User: A leucine on a loop of my target lies against both CDR1 and CDR3 of a nanobody. The target is a phosphoesterase from unclassified Candidatus Altiarchaeales.

Target sequence: MTKIGIISDTHIPTAAEEIPEPVLDEFSNVDEILHAGDFVSIEVLNILRDIAPTTGVKGNMDLFEVKMPAYRELKIGDLKIGLIHNAGSYRENPVKNPLNLAKSKGVDVLVYGHTHARFMKKIDDILLLNPGSPTSADSMGFMTAEICGKEIKVNIFEI

Starting nanobody: QVQLQESGGGLVQAGGSLRLSCAASGRTDDIAAMAWFRQTPGKEREFVAAIDWSDGSTLYADSVKGRLTISRGNAKNTVSLQMNVLKPDDTAVYYCAALVISGYEADDYWGQGTQVTVSS

Predicted complex (target, then binder):
């Protein structure tokens, strides 16, 4: 069983001065951390990497000079997980573009951000996960997940 | 590729104003953000301001808050930096930057820079 932390759109220092303590508490026991972009300070990545191996992708405001790809794939247990910041327009249909992207990449799980709106839905055996933002005013949150083989259990945390 | 061209630099007395502009050309459809950085001789390039292309949100370095304003220009794929109440410490080469995110790749592009000189 592999436990992962899932976070996005931290926007430090623009939205908050530091990573919220509940994030650090819950991530202290994870095996890996996924960050779906908009850190904004590279120091966020450094802090998370002191806790656990951290995989990140660049978001829209990540103009730091450290090289980081826009899309990454990981295999955890028997699941193929895609990681991207912007999964396409969501205004008319929050499922359509993320689902099409996940299908085009052939992933079992797509983790994304950008919207600052928490979203979780399983469609056609594909799990769409957007943890929202731990620092946004509307609904501050993040996620963890436990993976064993092809099974995944998502835990949602509100701050 | 993306090419960036800065304009609007020059000599100004302390307390004065300048407006910098930057135009992006080439493969510009996937611009995610545009930004201004500056550099003085012997120092590393420092962040000044950025604007998110999707929602227009802005970010500023503490040293320039309240004096410098980044905004989208009137022409497509342009960004401006309105610089007010200039100080001698603002003297630097100002660089425009663009973050382009396309598919799997994220690439930074930089202009050649424009000199701003603030005399006392």
């Amino acid at each position: 069983m592999t436990k992962i932390g899932i976070i996005s759109d931290t926007h430090i220092p623009t939205a908050a001065e530091e990573i919220p303590e509940p994030v650090l508490d819950e991530f202290s026991n994870v095996d890996e951390i996924l960050h779906a972009g908009d850190f904004v300070s590279i120091e966020v990545l450094n802090i998370l990497r002191d806790i656990a191996p951290t995989t990140g992708v660049k978001g829209n405001m990540d103009l730091f000079e450290v090289k980081m790809p826009a899309y990454r794939e990981l295999k955890i247990g028997d699941l193929k997980i895609g990681l991207i910041h912007n999964a396409g327009s969501y205004r008319e249909n929050p499922v359509k573009n993320p689902l099409n992207l996940a299908k085009s990449k052939g992933v079992d799980v797509l983790v994304y951000g950008h919207t600052h709106a928490r979203f979780m839905k399983k469609i056609d055996d594909i799990l769409l996960l957007n943890p929202g933002s731990p620092t946004s005013a509307d609904s501050m949150g993040f996620m963890t997940a436990e993976i064993c083989g092809k099974e995944i259990k998502v835990n949602i945390f509100e701050i | 590729q993306v090419q960036l061209q800065e304009s609007g630099g020059g000599l100004v007395q302390a307390g004065g104003s300048l407006r910098l502009s930057c135009a992006a050309s080439g493969r510009t459809d996937d611009i995610a953000a545009m930004a201004w950085f500056r550099q003085t001789p012997g120092k590393e390039r420092e962040f000044v301001a950025a604007i998110d292309w999707s929602d227009g949100s802005t970010l500023y370095a503490d040293s320039v808050k309240g004096r410098l304003t980044i905004s989208r220009g009137n022409a497509k794929n342009t960004v401006s930096l309105q610089m007010n109440v200039l100080k001698p410490d603002d003297t630097a080469v100002y660089y425009c930057a663009a973050l382009v995110i396309s598919g799997y790749e994220a690439d930074d592009y930089w202009g050649q820079g424009t000199q701003v000189t603030v005399s006392s």

Advisor: That is the target's Leu63, numbering each chain sequentially rather than by an antibody scheme. All structures and binding effects here are computed estimates, untested by experiment. Each round is compared with the parent sequence, the best design so far.

User: What's the binding verdict on I101V?

Advisor: Unfavorable: weaker predicted binding. Ile101 in the binder's CDR3 only grazes the target's Lys58, Gly59, Asn60 and Ala70, yet the shorter valine leaves no reliable pose. Such light contacts don't explain the loss.

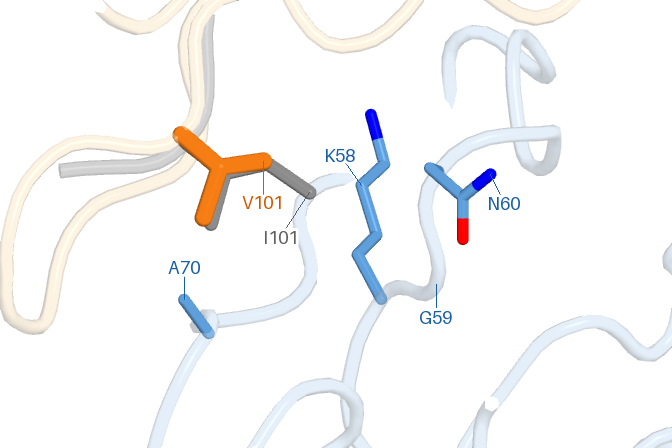
I101V near the target's Lys58, Gly59, Asn60 and Ala70, with the old side chain gray, the new one orange and target residues blue. In every panel, a dashed line is a polar contact in that particular model; the discussion ignores those that don't recur across predictions.

User: Does binding get worse or better with A32E?

Advisor: Worse, the prediction says. Ala32 in CDR1 rests against the target's Asn60, and with glutamate the complex becomes uncertain. A long, charged side chain may not fit there.

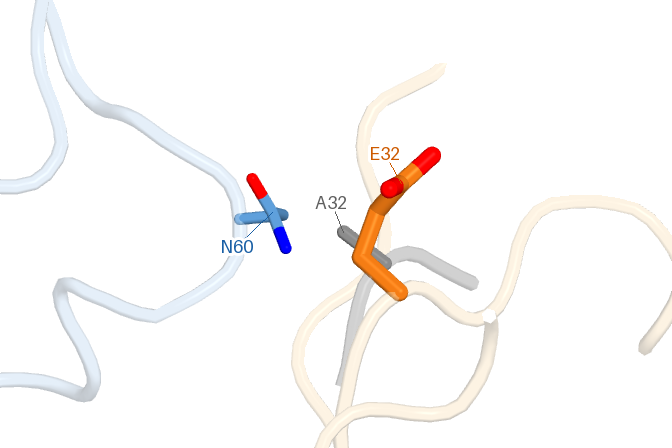
A32E beside the target's Asn60.

User: Is L59R/Y104H going to bind worse?

Advisor: Yes, worse, as modeled. Leu59 in CDR2 lies against the target's Thr14. Tyr104 in CDR3 meets the target's Tyr71 and Lys105, hydrogen bonding to that lysine and, backbone to backbone, to Ala70. The variant has no convincing placement, and either substitution could be responsible.

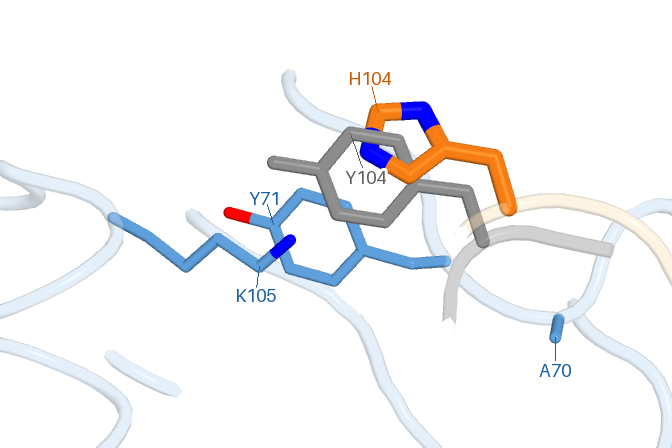
Y104H with the target's Ala70, Tyr71 and Lys105.

User: If G103R were adopted, would it be worth keeping?

Advisor: No, predicted binding declines. Gly103 in CDR3 just brushes the target's Ala70, and arginine yields no dependable pose. The loop may need glycine's flexibility or small size.

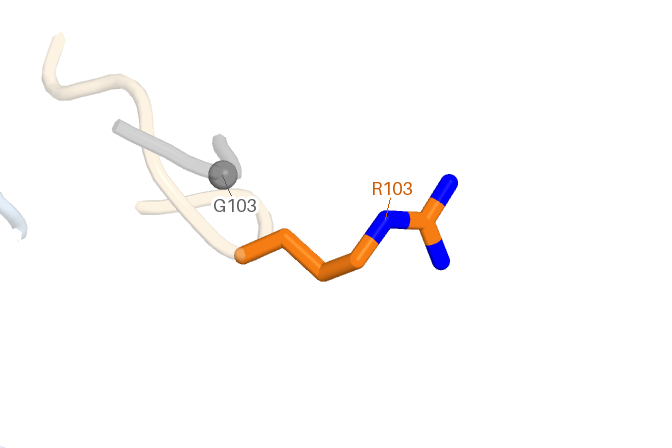
G103R, with no target residue close enough to draw.

User: Does A32N/A106S give better affinity than the parent sequence?

Advisor: No, poorer predicted affinity. The binder's Ala32 contacts the target's Asn60, and Ala106 in CDR3 contacts its Lys58. With both made polar, the docking is uncertain, and their effects can't be separated.

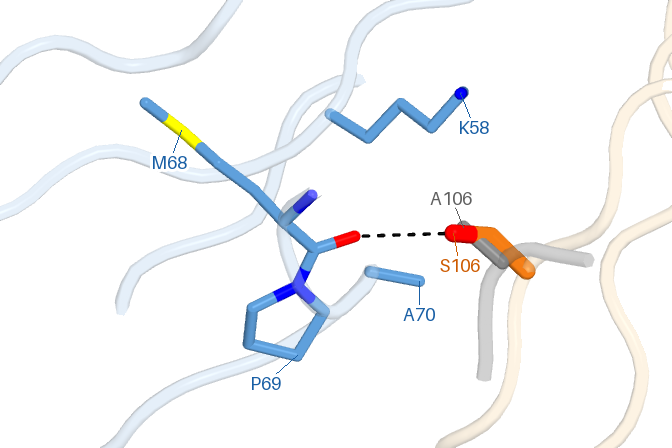
A106S near the target's Lys58, Met68, Pro69 and Ala70.

User: So if I introduce I101S, does binding go down?

Advisor: Yes, it is expected to drop. Small, polar serine replaces the isoleucine skimming the target's Lys58 to Asn60, and no trustworthy pose emerges.

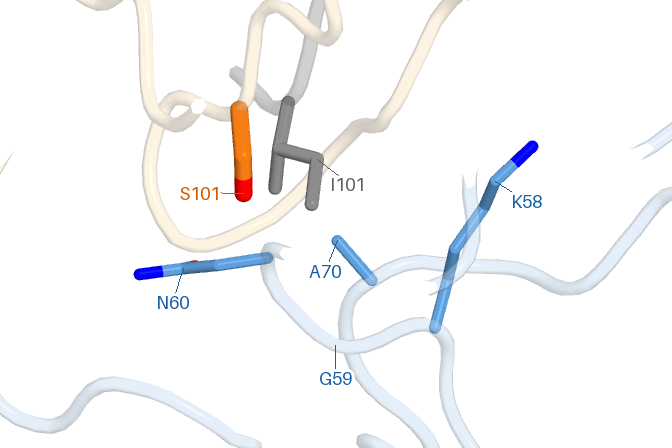
I101S near the target's Lys58, Gly59, Asn60 and Ala70.

User: What's the verdict on I101N?

Advisor: Unfavorable: weaker modeled binding, again without a clear pose. Given valine, serine and asparagine together, I infer that this position needs isoleucine's full nonpolar bulk, perhaps to shape CDR3.

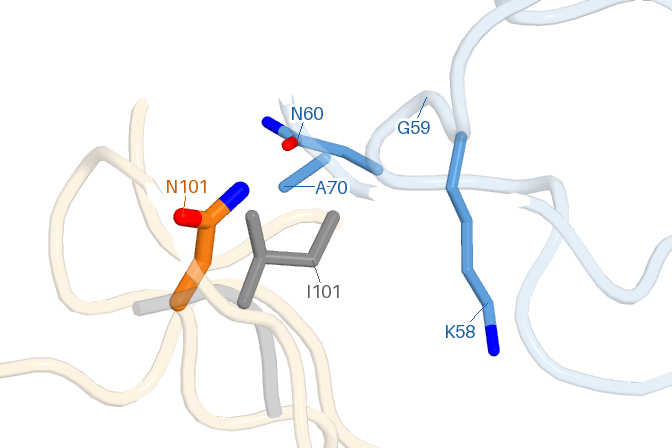
I101N near the target's Lys58, Gly59, Asn60 and Ala70.

User: Is binding worse or better with A50Y?

Advisor: Worse, going by the prediction. Ala50 in CDR2 lightly touches the target's Met61 and Leu63. Tyrosine leaves the binding mode unresolved, possibly because its ring crowds them.

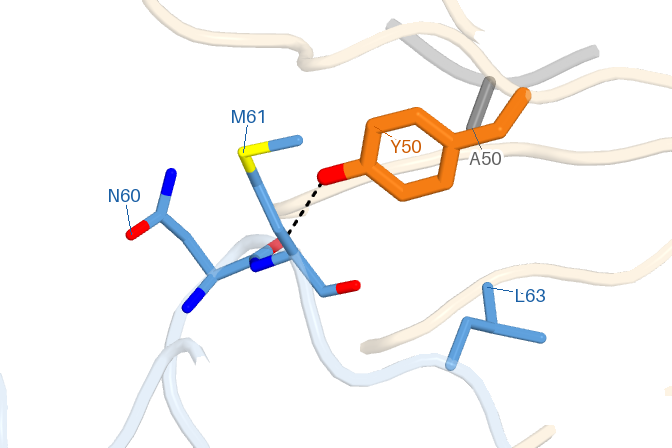
A50Y near the target's Asn60, Met61 and Leu63.

User: Is D52E going to bind worse?

Advisor: No, about equally in the model. Asp52 in CDR2 sits against the target's Met61. Glutamate keeps that contact and hydrogen bonds to Asn60, but also nears the target's negative Asp38, so gain and repulsion may cancel. The parent sequence is still the starting nanobody.

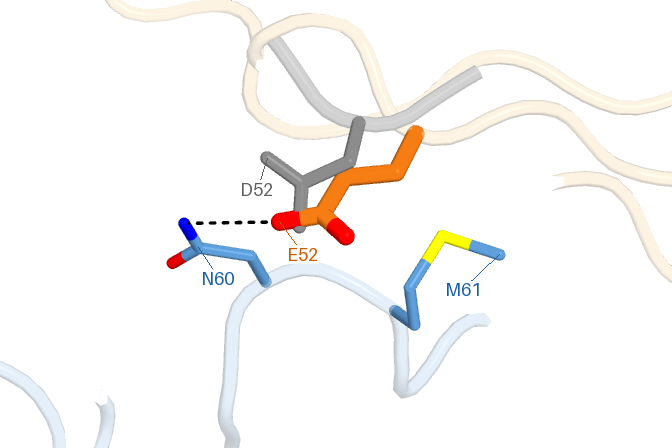
D52E beside the target's Asn60 and Met61.

User: Would Y104F be worth keeping?

Advisor: Yes, predicted binding improves, and it joins the parent sequence. Removing the hydroxyl costs the hydrogen bond to the target's Lys105. The ring still meets Tyr71 and Lys105, adds the target's Ile84 and Leu101, and keeps the backbone bond to Ala70. This largely hydrophobic patch seems to prefer a nonpolar ring.

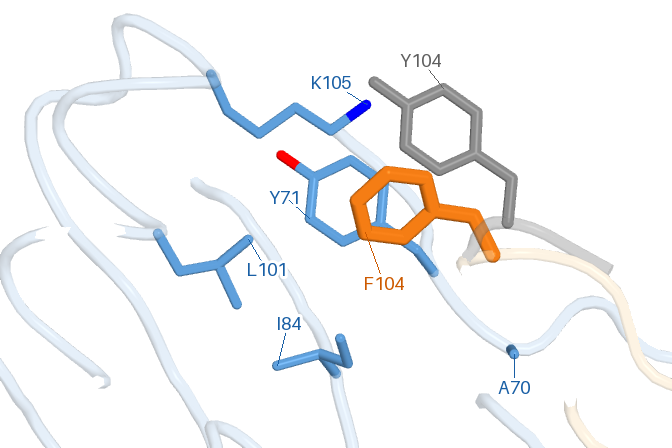
Y104F among the target's Ala70, Tyr71, Ile84, Leu101 and Lys105.

User: Does A97F/L99R give better affinity than the new parent sequence?

Advisor: Yes, far better predicted affinity, and both CDR3 substitutions carry forward. Ala97 has no steady contact, whereas Phe97 reaches the target's Leu63. Leu99 lies on the target's Asn60 and Leu63, whereas Arg99 lies along Lys58 and Asn60, despite the lysine's like charge, and hydrogen bonds to the backbone of Gly59 and Asp62.

The binder's Phe47, Ala50 and Ile101 also settle onto the target's Leu63, Met61 and Gly59, respectively. The binder's Arg45 loses a salt bridge to Glu65, and Phe104 its backbone bond to Ala70. Covering the leucine while bonding to its loop plausibly explains the gain, but neither substitution can be credited alone.

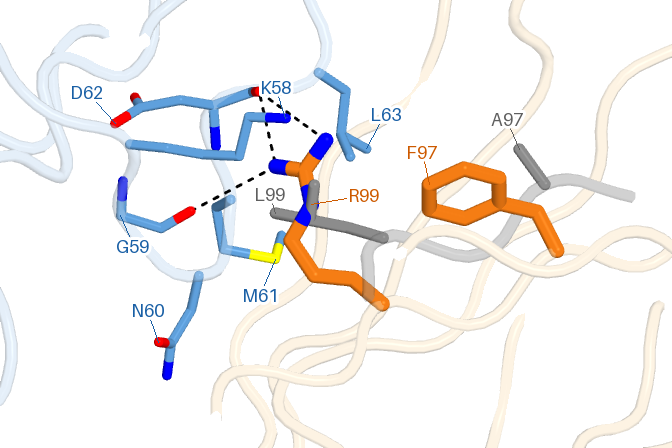
A97F/L99R along the target's loop from Lys58 to Leu63.

User: So if I introduce F104R, does binding go down?

Advisor: Yes, it drops sharply in the prediction. Arginine keeps the target's Tyr71, restores the Ala70 backbone bond and forms a salt bridge with Glu73. But it gives up the target's Ile84 and Leu101 and puts positive charge near Lys105. The salt bridge apparently can't replace the hydrophobic fit.

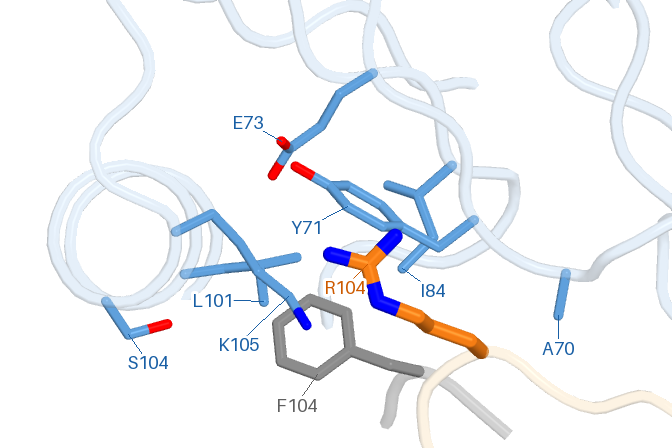
F104R among the target's Tyr71, Glu73, Ile84, Leu101 and Lys105.

User: What's the verdict on S54V/S57N?

Advisor: Unfavorable: weaker computed binding. In CDR2, Ser54 skims the target's Asn60 and His114, and valine presses against His114. Ser57 brushes the target's Met61, and asparagine brushes His11 too. These contacts offer no clear cause.

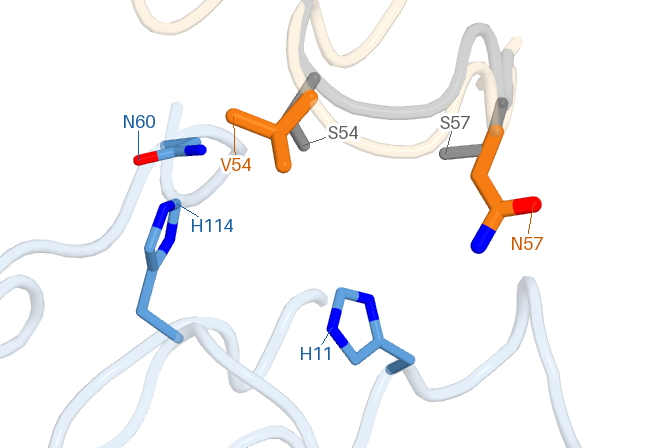
S54V/S57N near the target's His11, Asn60 and His114.

User: On the current parent sequence, is binding worse or better with D52E?

Advisor: Far worse, the model says. The binder's Asp52 now already hydrogen bonds to the target's Asn60 and sits near Asp38, so glutamate adds only some packing on Asn60. The binder's Ala50 comes off Met61 and Ile101 shifts from Gly59 to Asn60, though Leu59 gains the target's Val40. The extra length, tolerated earlier, may disturb this rearranged interface.

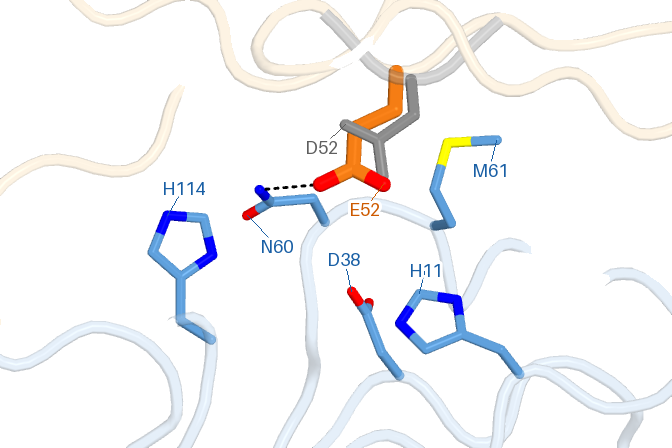
D52E near the target's Asp38, Asn60 and Met61.

User: Is A32G going to bind worse?

Advisor: No, better by prediction, so it enters the parent sequence. Glycine largely lets go of the target's Asn60, and the binder's Ala33 takes over, while Asp52 loses its hydrogen bond there. The binder's Ile101 gains contact with the target's Lys58 and a backbone hydrogen bond to Asn86. Dropping the methyl may allow closer seating, consistent with the poorer variants carrying larger residues here.

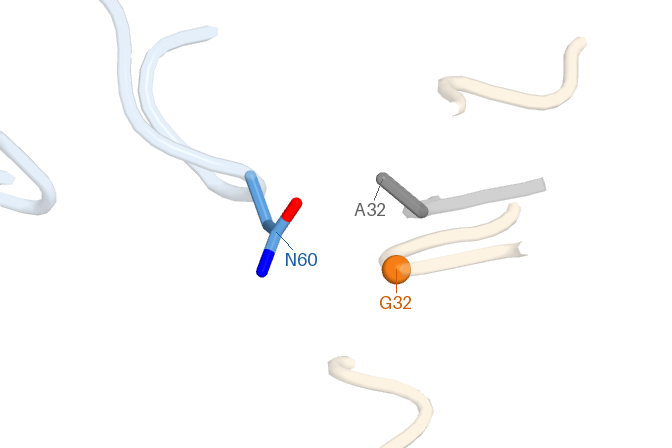
A32G beside the target's Asn60.

User: Would S57K be worth keeping?

Advisor: Not especially; predicted binding barely changes, so serine stays. It grazes the target's Thr14 and Met61, and lysine adds only glancing contacts with Ala15 and Ser136.

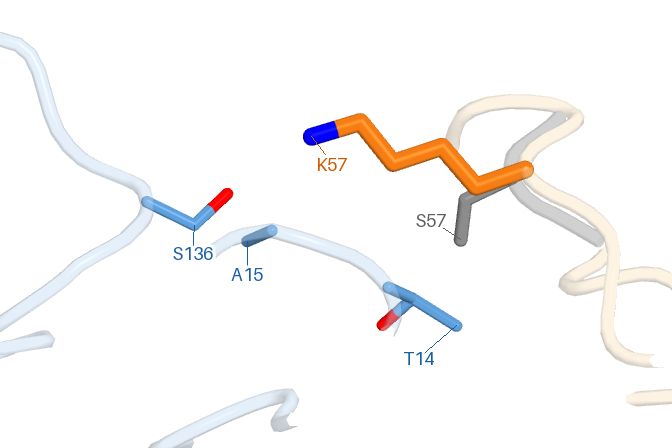
S57K near the target's Thr14, Ala15 and Ser136.

User: Does G103F give better affinity than the parent sequence?

Advisor: No, much poorer predicted affinity. The binder's Gly103 now forms a backbone-to-backbone hydrogen bond with the target's Asn86, which phenylalanine trades for contact with Ala87 and Gly88. Despite new hydrogen bonds to the target's Asn60, the binder's Ala33, Ala50 and Ile101 slip off Asn60, Met61 and Lys58. As with arginine, a bulky side chain seems to disturb the loop.

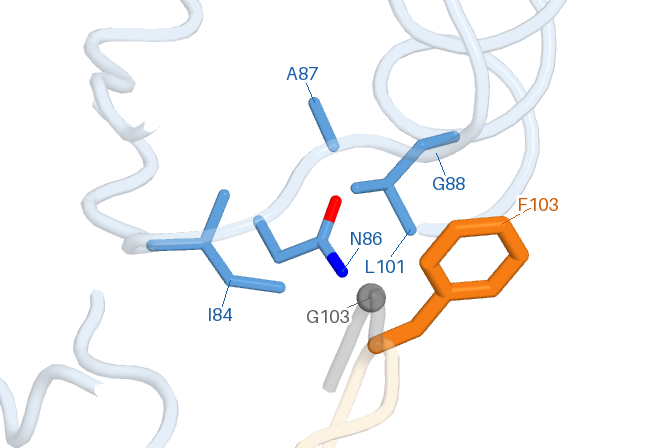
G103F near the target's Asn86, Ala87 and Gly88.

User: Which design is best overall?

Advisor: A32G/A97F/L99R/Y104F, which has a confidently modeled interface and far better predicted binding than the start.

Its sequence: QVQLQESGGGLVQAGGSLRLSCAASGRTDDIGAMAWFRQTPGKEREFVAAIDWSDGSTLYADSVKGRLTISRGNAKNTVSLQMNVLKPDDTAVYYCFARVISGFEADDYWGQGTQVTVSS

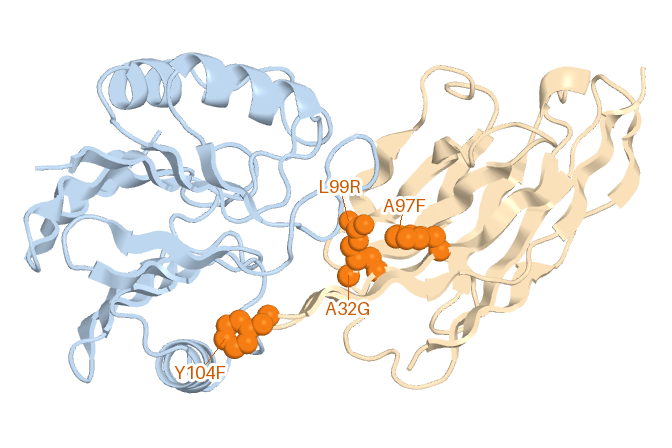
The whole final complex, with the target pale blue, the binder pale orange and side chains that differ from the start as orange spheres.

User: What does this target want from a binder?

Advisor: The predictions favor gripping the target's loop from Lys58 to Leu63. The binder's Phe47 and Phe97 cover Leu63, Arg99 bonds to the loop's backbone, and Ala33, Ala50 and Asp52 fit against Asn60 and Met61. The binder's Leu59 adds nonpolar contact with the target's Pro13, Thr14 and Val40.

They also favor a nonpolar ring at binder position 104, against the target's Tyr71, Ile84, Leu101 and Lys105. Binder positions 101 and 103 do best as isoleucine and glycine, whose backbones bond to the target's Asn86, and position 32 as glycine.

They disfavor bulk at binder positions 32, 50 and 103, a longer acid at 52, smaller or polar residues at 101, and positive charge at 104.